# Substitutions in a minibinder against an actinomycete Nudix protein

The target is a Nudix hydrolase domain-containing protein from Actinomycetota, and the binder has 71 residues. All structures and binding outcomes here are computed predictions, not measurements.

Target sequence: MEPVPTREAYAGRVIRVEVHSRPEGDHDVVRHPGAAAVLPLTPDGDVLLVRQLRPAIGQVLMEIPAGLLDQHEEDALSCAARELLEETGYRHETIEFLGGCFTSPGFTDEYIHLFVATTGPEPEAPPEEGIEVLRKPFREMVAAARSGRVRDAKTALAVLLADARGFGA

Starting design: MTKKEKAEEAAKVMKEKLEEAKAKGDKEKADKYEDVLDAFNYMIDLIDDNPNSELVDLDLASLFKEYDKLI

Co-folded model of the target and the binder:
């Protein structure tokens, strides 16, 4: 199969923008290294979330911990576990694959791997500097996701998938 | 009353109705009150961080519409 003619229009810290020349016209493609995110459940039935200011939308969201797959030879599960500990100070006791998604395949190959984890009742270390950690009841998060009020797609999806599999029961 | 104060008052009303429905054994009403209570508790934590958000305002308006059906 012959490659589509491609030029790099931009290379940033995280993303690259390519332009693919096709007979129907140019296609802009955003290349992304991928990510892993984890829904962390405490033994008391709480979800651990972080407050995230998202400059692209000018809003603060409550999100599950997540990180880029940008470390040499680190798989998605290891990334999710590392980011949980680094961002929140909580270590997982169990962690398992929940699913994943392409976030906007119309213009980017960004894919987020989703995990669900159980944690201990308390953090083992302080949260990452500048990170605010929240605990919210899992049933509250399910209600918010079901009613369309969780505006972060990966968080909503992880909550709904975990609920469908009986986590937090 | 502020947006947050209105949401907190609505949450208080839903909590009271939830407890009454549980005492009567009315599971269908208890489930409805609890869902709306949970939604208010979720939204309350976003109000101060997003004081000028039209999206938060739309979510609250939708939630108050559901609330008004229950009181």
């Amino acid at each position: 199969m012959e490659p589509v003619p491609t030029r790099e229009a931009y290379a940033g810290r995280v993303i690259r923008v390519e332009v693919h020349s096709r007979p129907e016209g140019d296609h802009d493609v955003v290349r992304h290294p991928g990510a892993a995110a984890v829904l962390p459940l405490t033994p008391d039935g709480d979800v651990l979330l972080v407050r995230q200011l998202r400059p692209a939308i000018g809003q603060v969201l409550m999100e599950i911990p997540a990180g880029l797959l940008d470390q040499h030879e680190e798989d998605a599960l290891s990334c999710a576990a590392r980011e949980l500990l680094e961002e929140t100070g909580y270590r997982h006791e169990t962690i398992e694959f929940l699913g994943g998604c392409f976030t906007s395949p119309g213009f980017t190959d960004e894919y987020i791997h989703l995990f669900v984890a159980t944690t201990g009742p308390e953090p083992e270390a302080p949260p990452e500097e500048g990170i605010e950690v929240l605990r919210k009841p899992f049933r509250e998060m399910v209600a918010a996701a079901r009613s369309g009020r969780v505006r972060d797609a990966k968080t909503a999806l992880a909550v709904l998938l975990a609920d469908a599999r009986g986590f937090g029961a | 009353m502020t947006k947050k104060e209105k949401a907190e008052e609505a949450a208080k009303v839903m909590k009271e109705k939830l407890e009454e429905a549980k005492a009567k054994g009315d599971k269908e009403k208890a489930d409805k009150y609890e869902d709306v209570l949970d939604a208010f508790n979720y939204m309350i934590d976003l109000i101060d961080d997003n004081p000028n958000s039209e999206l938060v305002d739309l979510d609250l308006a939708s939630l108050f519409k559901e609330y008004d059906k229950l009181i």

The binder sits mainly on its second helix. Its Y42 lies among target M62, E140, M141, A144, R149 and V150, flanked by acidic residues that pair with target R139, K136 and R51. From helix 3, D59 reaches target R149 and R151. Every substitution is in the binder, and each variant is compared with the baseline, the best design so far.

## 1. E34D and Y42E

E34 forms a salt bridge with target R139, and Y42 packs in the middle of the site. The predicted verdict is a large loss, with no reliable pose. A carboxylate at 42 probably suits neither the nonpolar surface nor nearby target E140, though the shorter D34 may contribute.

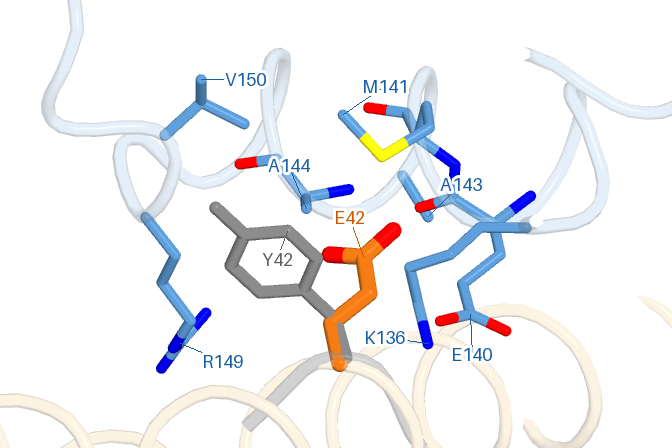
Y42E overlaid on the earlier pose near target E140, M141 and R149, with the old side chain gray, the new one orange and target residues blue. The close-ups each come from a single predicted structure, whose polar contacts are dashed; the description keeps to bonds found in a majority of the models.

## 2. D38L and A39L

D38 pairs with target R139 and lies against E140, while A39 grazes R149. Predicted binding surpasses the baseline. L38 packs against target R139 and E140, and L39 covers A143, A144 and S147. Added nonpolar contact, and removal of an acid beside E140, plausibly outweigh the lost salt bridge. Both substitutions are carried forward.

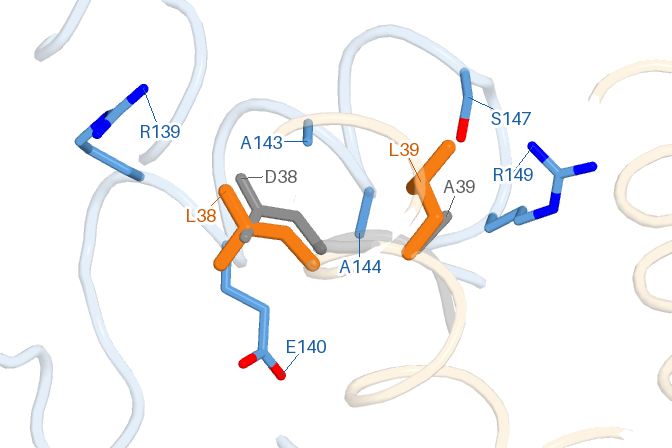
D38L and A39L beside target R139, E140, A143, A144 and S147.

## 3. E34R and Y42R

E34 still pairs with target R139, and Y42 contacts the patch around M141. The binder is now expected to bind far less readily, and no dependable pose emerges. The new arginines would face target R139 and R149, so repulsion may compound the loss of the ring.

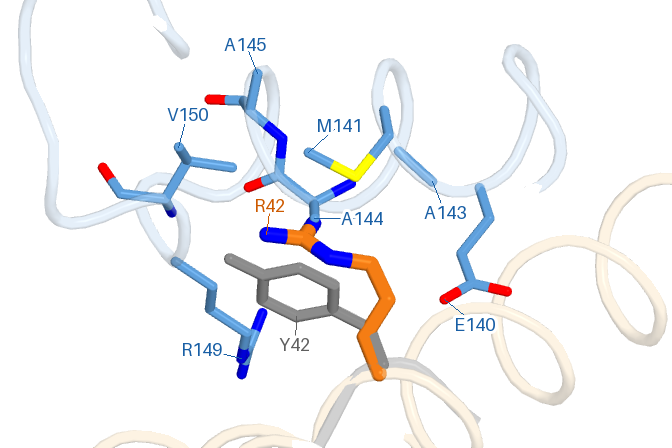
Y42R overlaid on the earlier pose near target E140, M141, A144 and R149.

## 4. L39F and N41D

L39 rests on target A143, A144 and S147, while N41 only brushes K136 and E140. The verdict is sharply reduced predicted binding, without a convincing pose. Phenylalanine may be too bulky against the target helix, or D41 may repel E140.

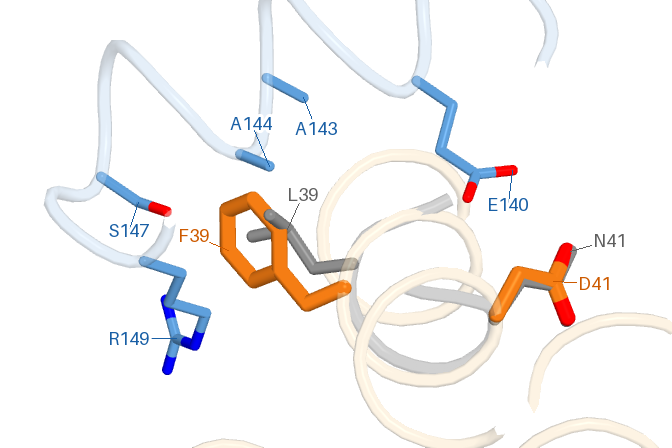
L39F and N41D near target E140, A143, A144 and S147.

## 5. L39A and Y42F

L39 covers the target helix around A143, next to the site Y42 fills. The computed call is strongly unfavorable. F42 keeps most of the tyrosine's contacts, but A39 merely grazes target R149, and binder D59 loses its backbone hydrogen bond with that arginine. Lost leucine packing is a likely cause, although the missing hydroxyl may also matter.

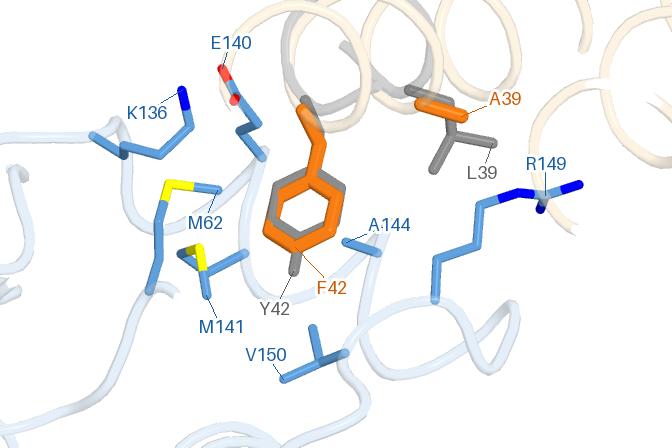
Y42F and L39A with target M62, M141, A144 and R149.

## 6. N41Q and S53E

N41 lightly touches target K136 and E140, and loop residue S53 lightly touches Q59. The result is a predicted loss. Q41 remains marginal, E53 packs against target Q59, and binder E34 and D35 add contacts with R139. These changes do not explain the decline.

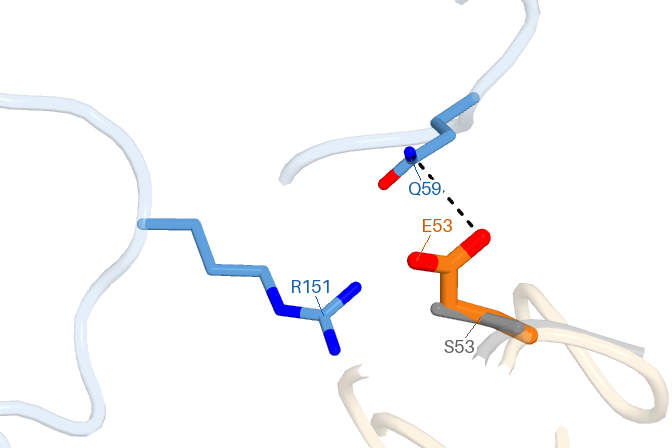
S53E near target Q59 and R151.

## 7. Y42F and L63Y

Y42 contacts target residues including M62, M141 and R149, while L63 skims R149. Modelled binding trails the baseline by a wide margin, and the pose is uncertain. A tyrosine at 63 may crowd R149, but its effect cannot be separated from removing the hydroxyl at 42.

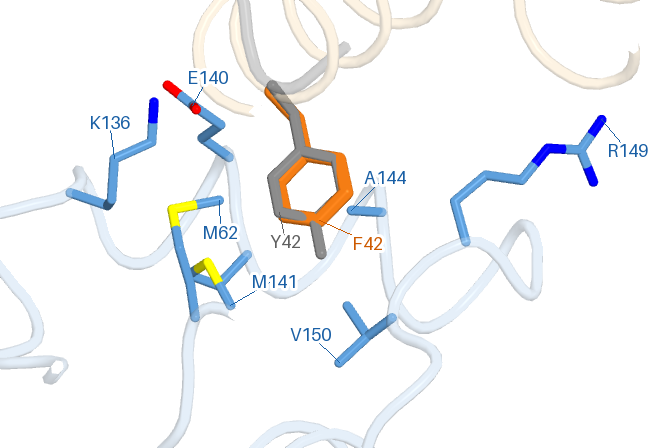
Y42F among target M62, K136, E140, M141 and R149.

## 8. L39F and L46K

L39 lies on target A143, A144 and S147, and L46 on M62. The binder is predicted to bind much less readily and finds no reliable placement. The recurrence of this result with F39 suggests crowding, though K46 also brings positive charge to a nonpolar contact near target arginines.

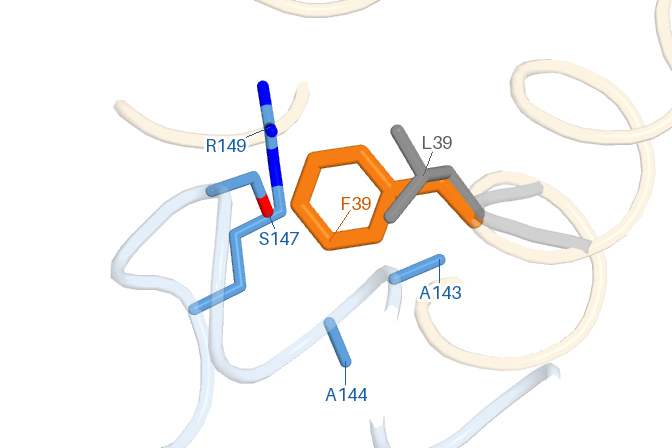
L39F overlaid on the earlier pose beside target A143, A144, S147 and R149.

## 9. L37F and F64L

Neither L37 in helix 2 nor F64 in helix 3 has a steady target contact. The verdict is improved predicted binding. The new residues also stay off the target, but binder D31 and D35 gain salt bridges with R139, and E34 packs against it. Repacking within the binder may adjust how helix 2 sits. Both substitutions join the baseline.

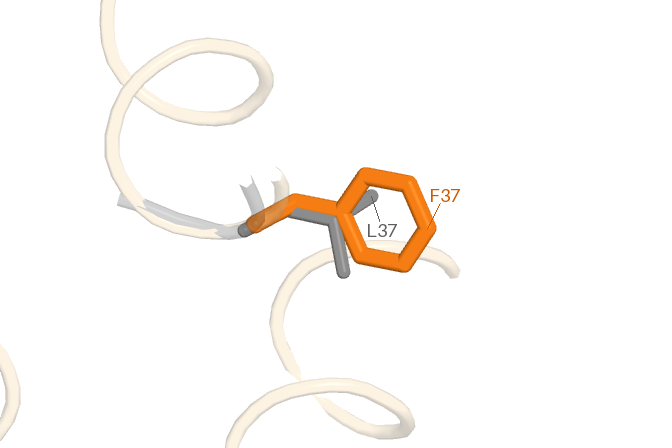
L37F, with no target residue close enough to be drawn.

## 10. D31I, L55V, D59N and S62Q

D31 pairs with target R139, and L55 grazes Q59 and R151. D59 and S62 hydrogen-bond with target R149, and D59 also pairs with R151. The modelled effect is highly unfavorable. N59 keeps its backbone hydrogen bond but loses the salt bridge, I31 leaves the target, and V55 and Q62 make only glancing contact. Weaker polar pairing with the target arginines is the likely cost.

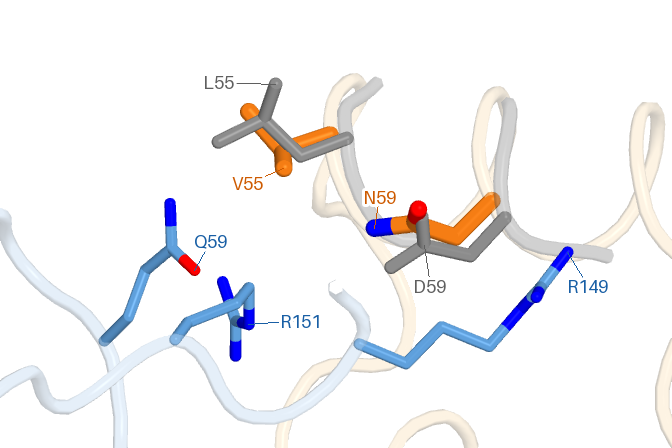
D59N and L55V near target Q59, R149 and R151.

## 11. L39A, Y42F, L46S and D59N

L39 and Y42 pack around target A144, L46 brushes M62 and R149, and D59 pairs with R151. The prediction is a large loss. F42 stays in place, but A39 and S46 scarcely reach the target, N59 forms no salt bridge, and binder D31 and D35 release R139. Packing and charge pairing probably both suffer.

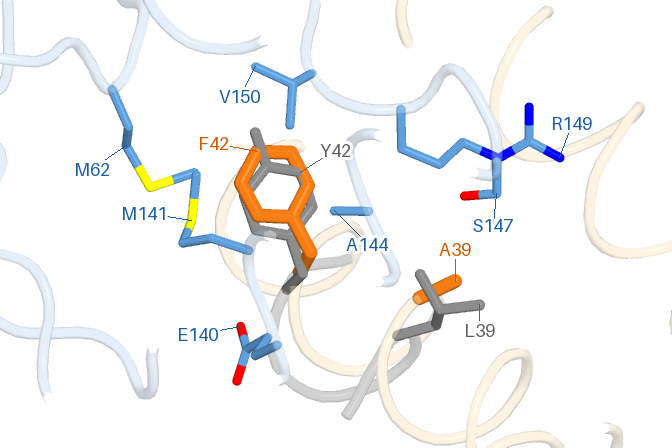
Y42F and L39A beside target M62, M141, A144, S147 and R149.

## 12. Y42P, M43L, D49E and D59E

Y42 fills the central site, M43 grazes target R149, and D49 and D59 pair with R51 and R151, respectively. Expected binding falls far below the baseline, with no trustworthy pose. Proline is the leading suspect, since it removes the ring and tends to disrupt a helix.

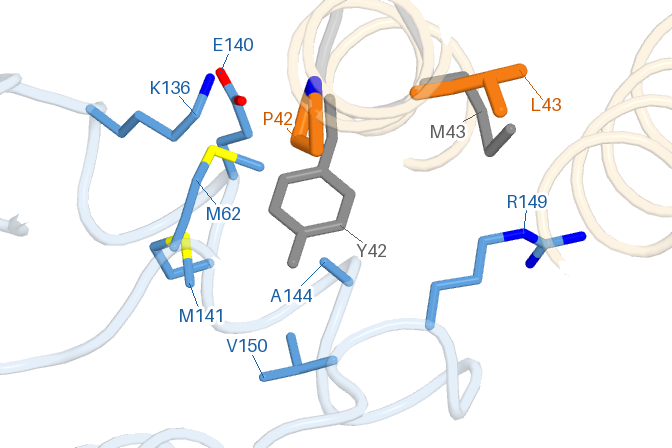
Y42P and M43L overlaid on the earlier pose near target M62, M141 and R149.

## 13. D49E and L63V

D49 packs against target V60 and pairs with R51, while L63 lightly contacts R149. The binder is now predicted to bind far less readily. Yet E49 preserves the aspartate's contacts, and V63 packs against R149. Binder D31, E34 and D35 lose contacts with target R139, but the interface offers no clear explanation for so large a drop.

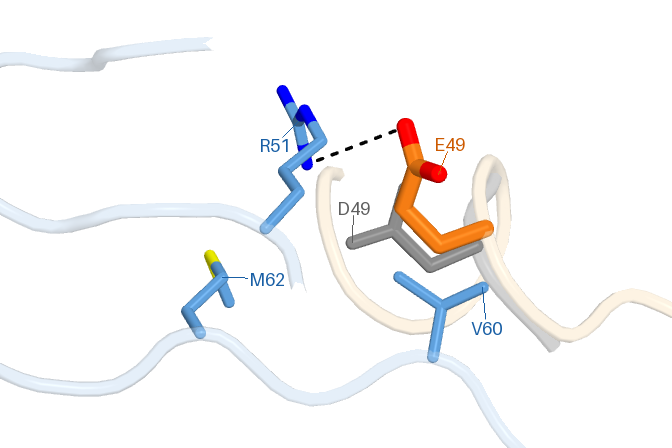
D49E beside target R51, V60 and M62.

## 14. A10G, M43D, L58R and K69A

M43 grazes target R149, whereas A10, L58 and K69 make no steady target contact. The computed verdict is improved binding. D43 packs against R149 and forms a salt bridge with it. Binder L39 and L46 also pack on R149, and L55 on R151. The new charge pair is a plausible cause, though it is not tested alone. The gain comes despite losing the same R139 contacts as variant 13, suggesting that they are dispensable. All four substitutions are carried forward.

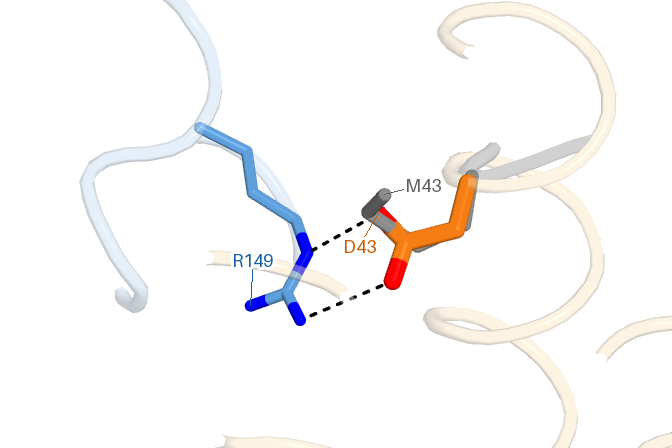
M43D beside target R149.

## 15. D59N and L63A

D59 contacts target R149 and pairs with R151, and L63 skims R149. The predicted call is strongly unfavorable. N59 retains its R149 contacts but offers R151 only a neutral hydrogen bond. A63 remains marginal, and binder Y42 and D45 lose packing on target K136. Every variant containing D59N fares much worse in prediction, which points to the charge, although other substitutions always accompany it.

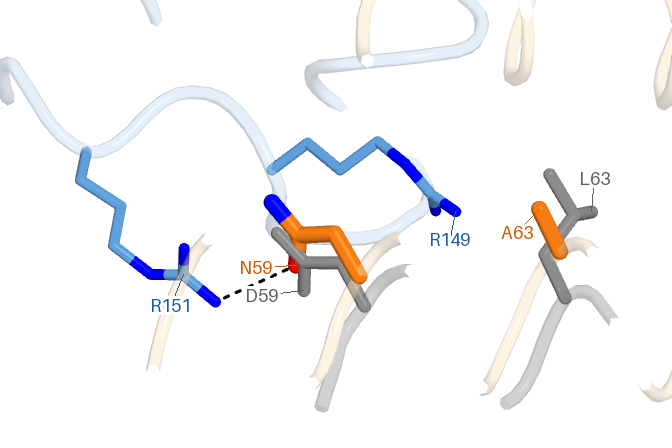
D59N and L63A near target R149 and R151.

## 16. D31E, L38G, D43M and L64F

L38 packs on target R139 and E140, D43 pairs with R149, and D31 and L64 lack steady target contacts. The outcome is a predicted loss. G38 hardly reaches E140, and M43 touches R149 without a salt bridge, while binder L39 and L46 lose packing there. Binder E31, E34 and D35 gain contacts with target R139, which apparently do not compensate.

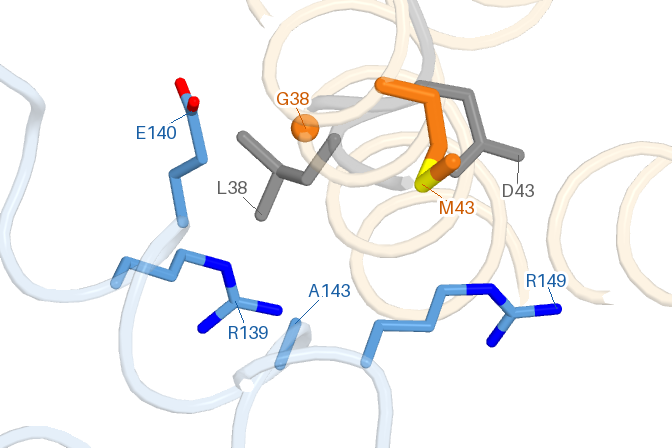
L38G and D43M near target R139, E140, A143 and R149.

## The resulting design

The best design is variant 14, which carries A10G, L37F, D38L, A39L, M43D, L58R, F64L and K69A. It is predicted to bind far better than the start, with a confidently modelled interface.

Final design: MTKKEKAEEGAKVMKEKLEEAKAKGDKEKADKYEDVFLLFNYDIDLIDDNPNSELVDRDLASLLKEYDALI

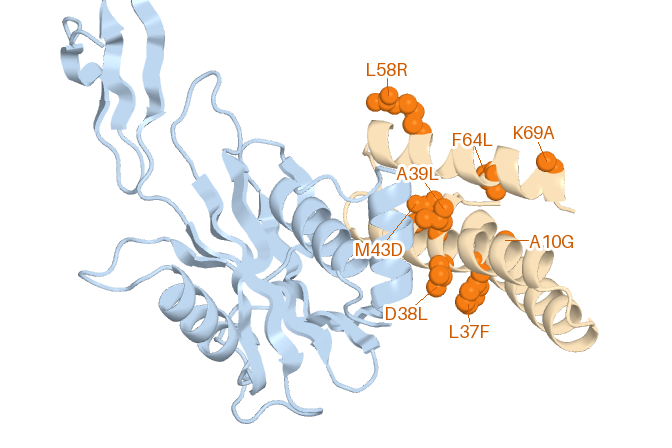
The final complex, with the target pale blue, the binder pale orange and side chains that differ from the start as orange spheres.

## What the target wants from a binder

The predictions favor a nonpolar center on helix 2, bordered by acids. Binder Y42 fills the site around target M62, M141 and A144. L38 packs on target R139 and E140, L39 on A143, S147 and R149, and L46 on R149.

Around this center, the favored design pairs binder D43 with target R149, D59 with R151, D49 with R51, D45 with K136 and E34 with R139. Additional salt bridges to R139 do not reliably track predicted improvement. Away from the interface, F37 and L64 are favored together.

The predictions argue against replacing Y42, even with phenylalanine, and against alanine or phenylalanine at 39, asparagine at 59 and glutamate at 49. Variants that replace L46 or L63 also fare poorly. Because substitutions always come in groups, these single-position preferences remain inferences.